The starting design is a 63-residue minibinder that lays a long helix and a short strand against the protein component of ribonuclease P from Gammaproteobacteria. All structures and binding effects described here are computed predictions, not laboratory measurements.

Target sequence: MTEANTETPSSHRFRHPSRIPDKASFGRVFKQANRSRDKMFTILYRDNRSNKARLGLAVSKKNCRKATGRNRLKRIIRESFRDEQGHLSGIDIVVLNQPAATNANNKALFLSLKKHWQHCSDQTPKTAG

Starting binder: PSEEELEMYELMAQMYMLEIMEAARESEEARREAMREFRRFQRATGGLFDVEFGDEDLSFEEQ

This is the structural model for those sequences.
């Protein structure tokens, strides 16, 4: 059975996910992906085409089942990002939680995020602005 | 779902977030489209993540 990709002509169409990537595609993508990872968080990052830092969150319900816990993590992540965003200009960043973040104290979470922000900055050199 | 399936969903979520970041480099319309595709993935898998992206106000509006 063939699924036709007929929406391609001159319509304003980008990446349509009617296709599910196969497992080999995952491996190739992740070898090229900008990731920073520890026990608390996985960080995805990419230089953007602006002079602003931008934050995204993907907070897993499987890794943190209680909504209050997820709201706490989001608040800490946003606060840490706000404190450091001057060093992150020109970078898009997405934070995903790992299971250990759920029961970590605030100090440990902020320390983990600070190391991640430094890594993102180091690996995405914006010239001396 | 098995542990292998959960690992696959986690990897797929990371792939979708990477696609959103790539689309955002092209245009806001492309970003929104990629975000819609991630929401479709979430519906298909039971809503495994709280997700936000591209809201520049997140940098400045939290109190």
């Amino acid at each position: 059975m063939t699924e036709a990709n007929t929406e391609t002509p001159s319509s304003h169409r980008f990446r349509h996910p009617s296709r599910i990537p196969d497992k080999a595609s995952f491996g190739r993508v992740f070898k090229q992906a900008n990731r920073s990872r520890d026990k608390m968080f996985t960080i995805l990052y990419r230089d953007n085409r602006s002079n602003k830092a931008r934050l995204g969150l993907a907070v897993s319900k499987k890794n943190c089942r209680k909504a209050t816990g997820r709201n706490r993590l989001k608040r800490i992540i946003r606060e840490s990002f706000r404190d450091e965003q001057g060093h992150l200009s020109g970078i898009d960043i997405v934070v995903l939680n790992q299971p250990a973040a759920t029961n970590a104290n605030n100090k440990a979470l902020f320390l983990s995020l600070k190391k991640h922000w430094q890594h993102c900055s180091d690996q995405t050199p914006k010239t001396a602005g | 779902p098995s542990e292998e399936e959960l690992e696959m969903y986690e990897l797929m979520a990371q792939m979708y977030m990477l696609e959103i970041m790539e689309a955002a480099r092209e245009s806001e319309e492309a970003r929104r489209e990629a975000m819609r595709e991630f929401r479709r993935f979430q519906r298909a898998t039971g809503g495994l993540f709280d997700v936000e992206f591209g809201d520049e106000d997140l940098s400045f509006e939290e109190q």

The binder's first helix covers a hydrophobic surface formed by target F26, V29, F30, L44, V94 and L96. Its strand pairs backbone to backbone with target L57 and V59, extending the target's sheet, while binder D50 and E52 form salt bridges with a basic patch at target R70, K74 and R78. This design is the first baseline, the running best on which each trial is built.

## Trial 1: positions 8, 19, 48, 59

M8R/E19R/L48A/S59E ranks worse than the baseline and is dropped. Binder M8 rests against target F26, whereas arginine makes no lasting contact. The binder moves, and its M15 leaves target F30. Binder A48 keeps the backbone hydrogen bond to target K61, so lost hydrophobic contact is a likelier explanation, though no replacement is tested alone.

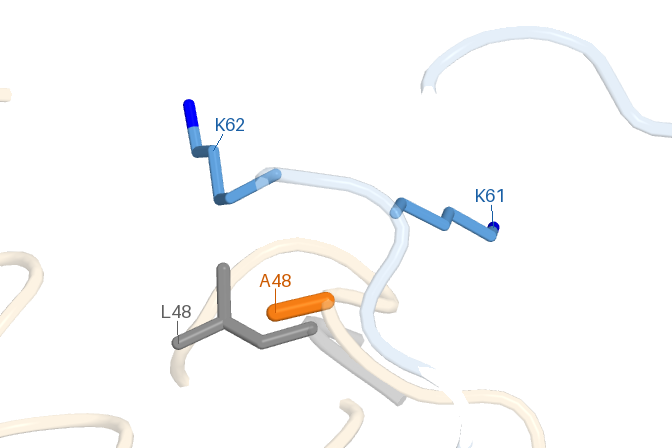
L48A beside target K61 and K62, with the old side chain gray, the new one orange and target residues blue. Dashes in these pictures mark polar contacts in a single prediction; some don't hold up in repeat predictions, and the text doesn't count them.

## Trial 2: positions 12, 37, 52, 58

The predicted effect of M12I/E37Q/E52M/L58D is negative, so the baseline stays. Binder M52 still pairs with target L57 but cannot form a salt bridge with target R78. Binder I12 only grazes target F26, and in the altered pose binder M8, M15 and L18 lose contacts with target phenylalanines. Either region could be responsible.

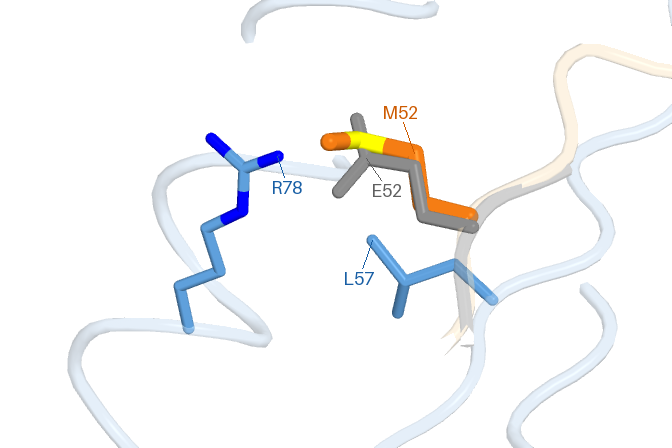
E52M with target L57 and R78.

## Trial 3: positions 25, 37, 54, 59

R25Q/E37Q/G54P/S59N gives a poorer predicted binder and is set aside. Glutamine removes a positive charge from beside target R46 and R49, but gives up the salt bridge to target D47. The bridge from binder E22 to target R46 also disappears. These losses may outweigh the relief, or binder P54, now against target R54, may constrain its loop unfavorably.

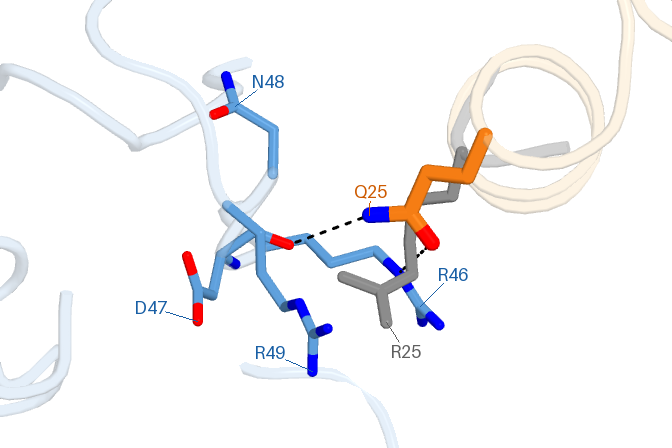
R25Q among target R46, D47, N48 and R49.

## Trial 4: positions 8, 29, 50, 62

M8V/E29H/D50L/E62Q ranks far worse and is discarded. Binder D50 bridges to target R70 and K74, but leucine cannot pair with those charges and loses contact. Backbone hydrogen bonds to target L57, V59 and K61 go too. Since binder V8 still reaches target F26, the missing acid is the leading suspect.

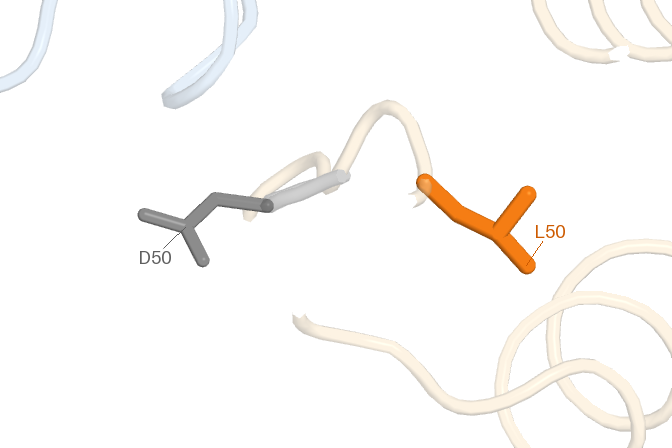
D50L, with the old binder superimposed on the new pose and no target residue near enough to draw.

## Trial 5: positions 6, 50

L6Y/D50E ranks far better and becomes the baseline. Tyrosine, early in the first helix, keeps leucine's contact with target K62 and adds hydrogen bonds to target S60 and N63. The longer acid at binder position 50 preserves both salt bridges and also lies against target K61. The helix resettles, bringing binder E10 onto target L96 and binder L11 onto target L44, while giving up some contact with target F30. This trial cannot divide the credit between the replacements.

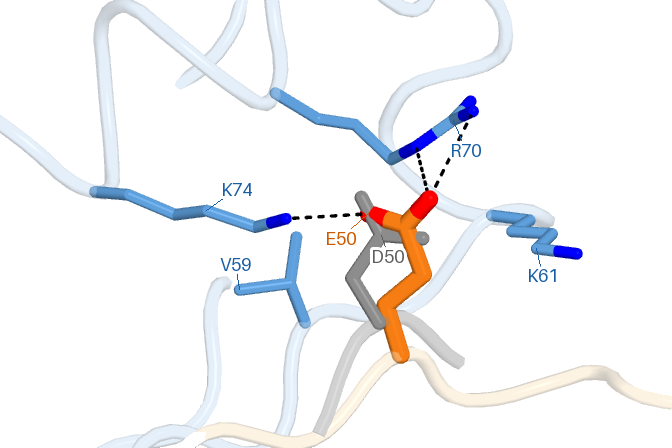
D50E with target V59, K61, R70 and K74.

## Trial 6: positions 11, 19, 25, 40

L11E/E19M/R25L/R40E leaves the ranking about level and is not kept. Binder M19 gains target F26, and binder L25 removes a like charge beside target R54. However, binder E11 puts an acid against target F30 and loses target L44. Gains and losses may cancel.

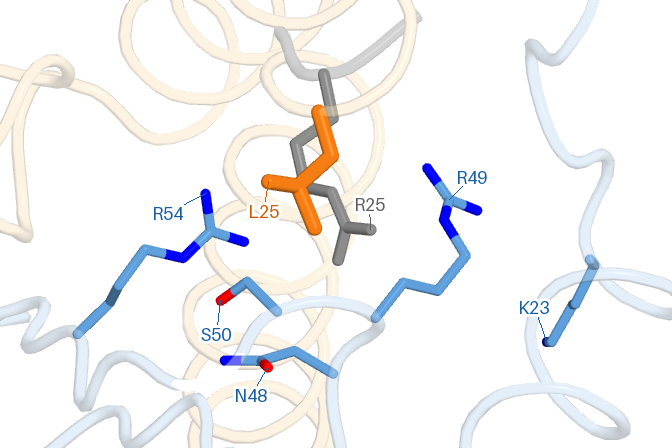
R25L near target N48, R49 and R54.

## Trial 7: positions 50, 52

For E50F/E52W, the predicted effect is strongly negative, and the baseline stands. Both aromatic residues keep the strand's backbone pairing, but the salt bridges to target R70, K74 and R78 vanish. The binder also shifts, separating its Y6 from target N63. Bulk apparently cannot make up for removing both acids from this basic patch.

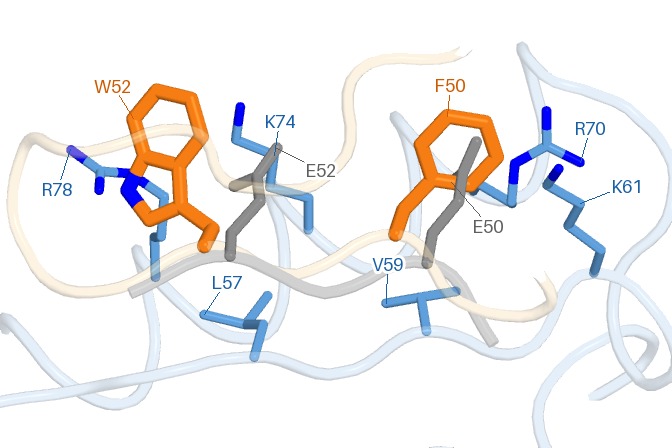
E50F/E52W facing target L57, V59, R70, K74 and R78.

## Trial 8: positions 41, 52, 53, 61

F41M/E52V/F53Y/E61Y is a far poorer predicted binder and goes no further. Binder Y53 gains a hydrogen bond to target D92, and binder M41 reaches target P17. Meanwhile, binder V52 loses the bridges to target K74 and R78, and the repositioned helix loses the contacts of its Y6, E10 and L11 with target N63, L96 and L44, respectively. The new contacts may come at the expense of the helix's fit, but no single replacement can be blamed.

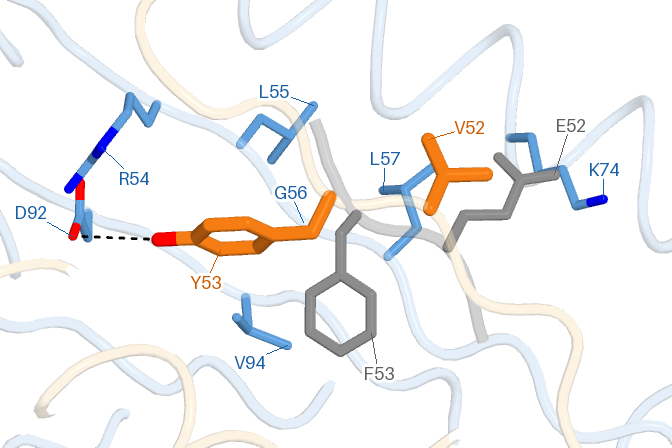
E52V/F53Y with target G56, L57, K74, D92 and V94.

## Trial 9: positions 7, 14, 19, 42

The predicted effect of E7R/Q14M/E19M/Q42N is positive, and all four replacements enter the baseline. Binder Q14 hydrogen-bonds to the backbone of target T42 and V94. Methionine gives up those bonds and settles among target T42, L44, V94 and L96. Binder M19 meets target F26 and V29, where glutamate has no lasting partner. Flexible, nonpolar side chains plausibly suit both hydrophobic sites. Binder R7 and N42 make no stable contacts, although indirect contributions remain possible as the pose adjusts.

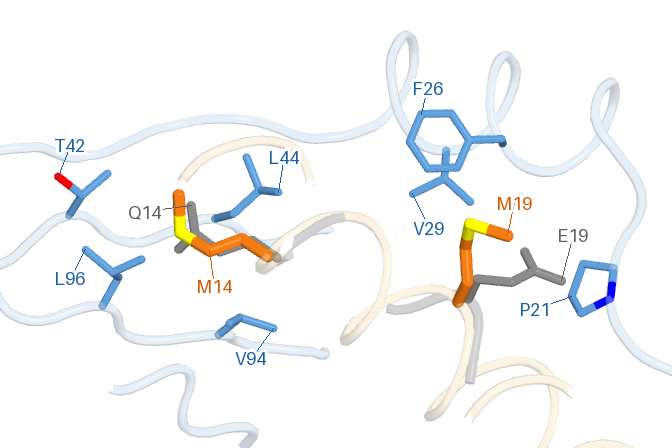
Q14M/E19M with target F26, V29, T42, L44, V94 and L96.

## Trial 10: positions 48, 50

With L48K/E50F, the design ranks far worse, and neither replacement is kept. Both positions disengage, losing backbone bonds to target K61 and V59 and salt bridges to target R70 and K74. Binder Y6 loses its hydrogen bonds as well. Removing an acid while adding a lysine probably makes this segment a poor match for so positive a surface.

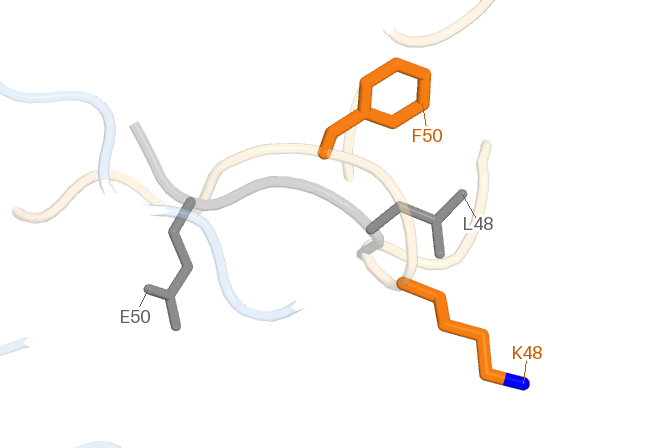
L48K/E50F, with the old binder overlaid on the new pose and no target residue within drawing range.

## Trial 11: positions 10, 34

E10A/A34S has an essentially neutral predicted effect, leaving the baseline in place. Binder A10 retains contact with target L96 but loses glutamate's hydrogen bonds to target N63 and Q98. Since binder S34 is off the interface, those bonds appear dispensable.

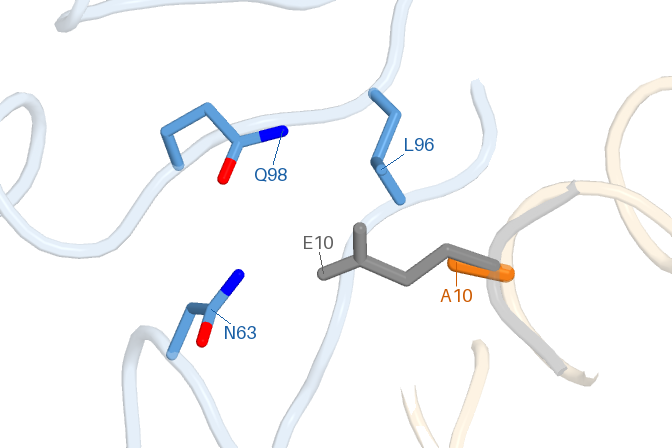
E10A beside target N63, L96 and Q98.

## Trial 12: positions 17, 33

M17A/E33R ranks about the same and is not adopted. Shortening binder M17 loses target G56 and L57 while keeping target V94. Other residues may compensate: binder F53 now covers target G56, and binder D55 forms a salt bridge with target R82.

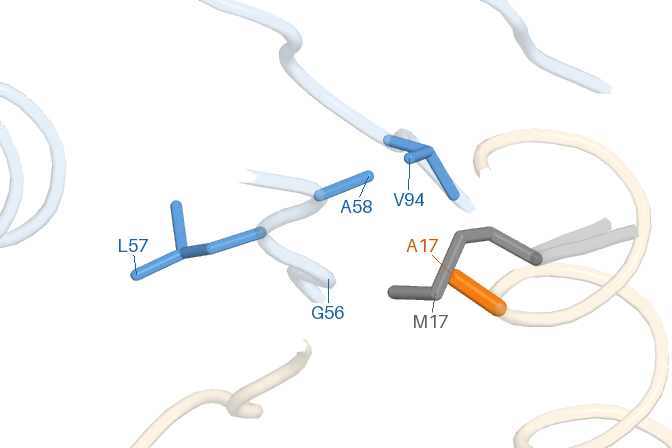
M17A with target G56, L57, A58 and V94.

## Trial 13: positions 15, 50

M15L/E50D is a comparable predicted binder, so the baseline holds. Binder L15 keeps target F26, V29 and F30 and adds target L44. Aspartate loses the contact with target K61 but retains both salt bridges. Charge therefore seems more important than length at binder position 50. This hints that L6Y drives much of trial 5's gain, without isolating it.

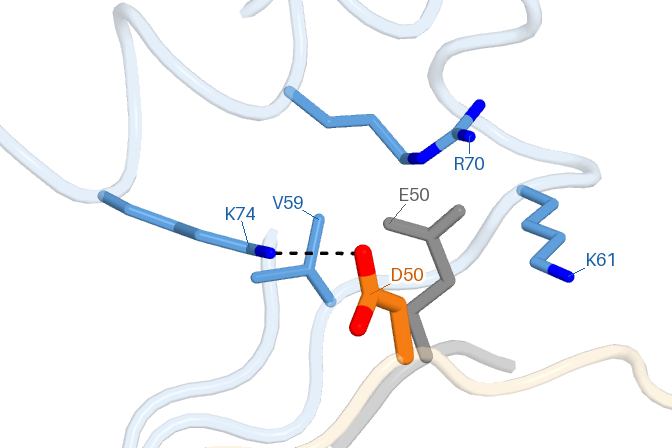
E50D facing target V59, K61, R70 and K74.

## Trial 14: positions 29, 34, 37, 52

The ranking hardly moves with E29H/A34L/E37L/E52D, which is not carried forward. The shorter binder D52 still bridges to target R78 but no longer reaches target K74. Both new leucines, on the binder's second helix, touch target P21 without an evident net benefit.

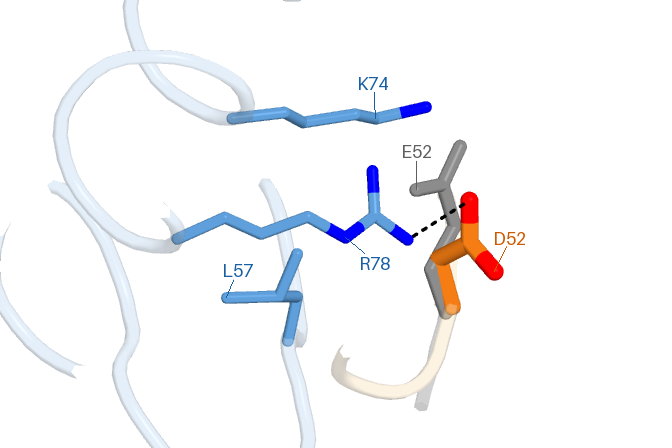
E52D beside target L57, K74 and R78.

## Trial 15: positions 6, 14, 15, 49

Y6R/M14Q/M15G/F49V ranks far worse and is dropped. Binder R6 loses tyrosine's hydrogen bonds and brings a positive charge near target K62. Binder Q14 no longer contacts target T42, L44 or V94, and binder V49 trades target S60 and L96 for target A58. Glycine, which tends to destabilize helices, has no side chain to cover target F26, V29 and F30. Any of these changes could contribute to the altered pose and the decline.

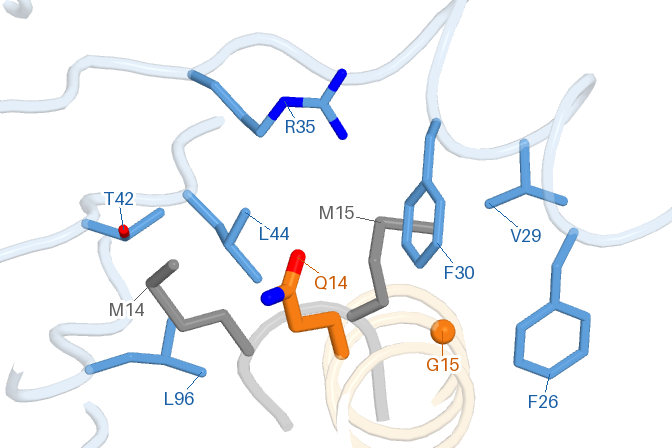
M14Q/M15G with target F26, V29, F30, T42, L44 and L96.

## Trial 16: positions 18, 52

The predicted effect of L18I/E52V is roughly neutral, and the baseline is retained. Binder I18 keeps target V29, D92 and V94 but loses target L44 and R46. Binder V52 sheds both salt bridges while staying paired with target L57. Valine is tolerated here, suggesting that trial 8's decline depends on its other replacements or its earlier baseline.

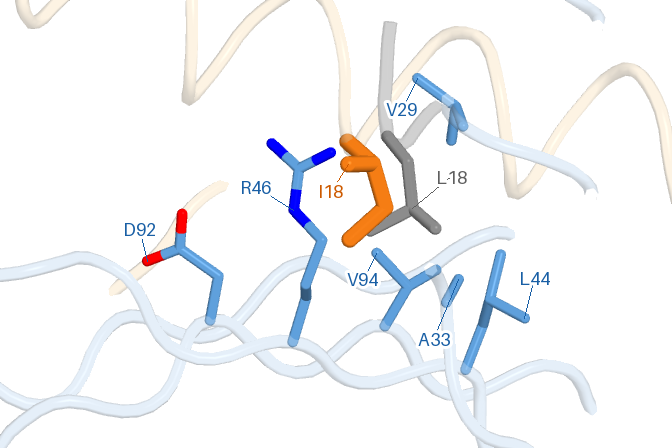
L18I among target V29, L44, R46, D92 and V94.

## Trial 17: positions 37, 52

E37G/E52W ranks about level with the baseline, which stays. Tryptophan lies against target L57 and K74 and keeps the backbone pairing, though the salt bridges go. Binder E50 remains in place here, which points toward E50F, or the loss of both acids together, as the problem in trial 7.

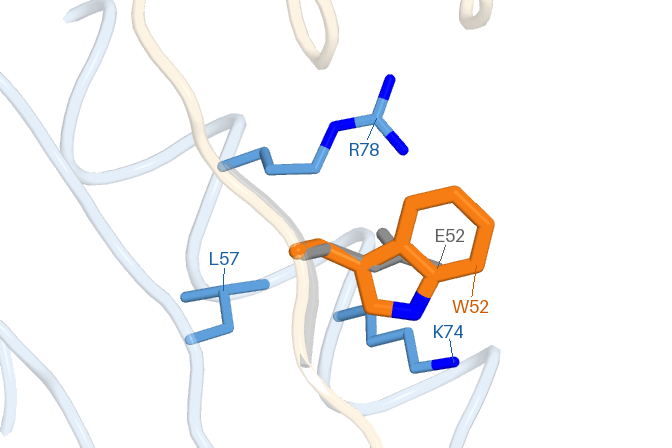
E52W with target L57, K74 and R78.

## Trial 18: positions 16, 51

Y16F/V51Y yields a similar predicted binder and is not kept. Binder position 16 loses target F26, and binder Y51 gives up target A58, only brushing target L57. The contacts do not explain why these losses cost so little.

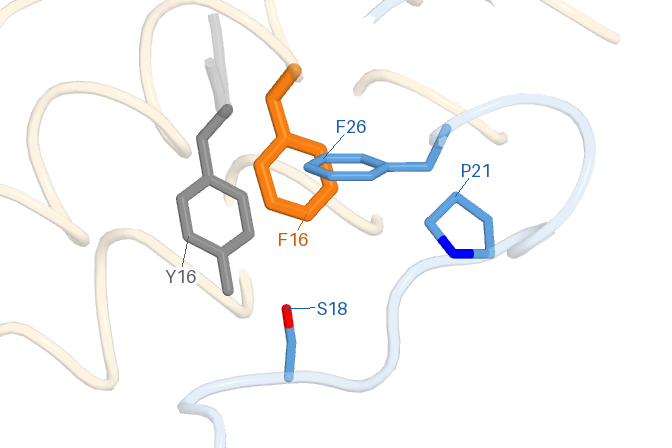
Y16F near target S18, P21 and F26.

## The best design

The best design comes from trial 9 and carries L6Y/E7R/Q14M/E19M/Q42N/D50E. It ranks far better than the start, and its interface is predicted with confidence.

Final binder: PSEEEYRMYELMAMMYMLMIMEAARESEEARREAMREFRRFNRATGGLFEVEFGDEDLSFEEQ

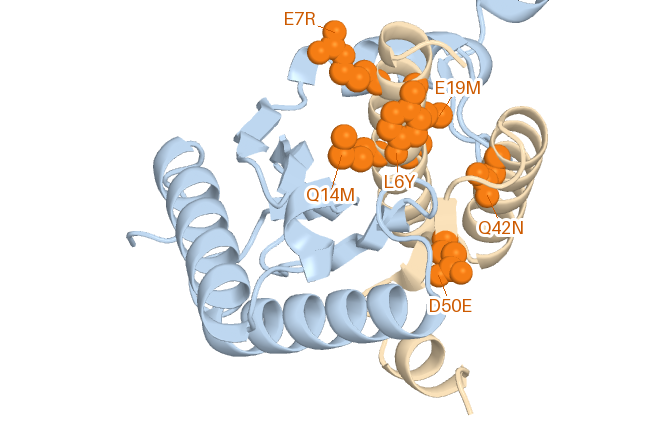
The whole final complex, with the target pale blue, the binder pale orange and side chains that differ from the start as orange spheres.

## What this target wants

The predictions favor a helix with a nonpolar face, combined with a strand paired to target L57 and V59. On the helix, methionines at binder positions 14 and 19, introduced together, suit target L44, V94 and L96 and target F26 and V29, respectively. Binder position 15 accepts methionine or leucine, and position 18 leucine or isoleucine. Tyrosine is favored at binder position 6, where it can hydrogen-bond to target S60 and N63.

On the strand, the clearest preference is for an acid, aspartate or glutamate, at binder position 50, facing target R70 and K74. Binder position 52 is more permissive in the final background, accepting aspartate, valine or tryptophan with its backbone pairing intact. Binder positions 10, 16, 17 and 51 also tolerate the replacements tried.

The predictions argue against a hydrophobic residue at binder position 50, since every design carrying one ranks far worse, though always alongside other replacements. They also argue against stripping the contacts of binder positions 6, 14, 15 and 49 together. Extra contacts from the binder's second helix bring no evident predicted gain, so the first helix and the acid at position 50 deserve priority.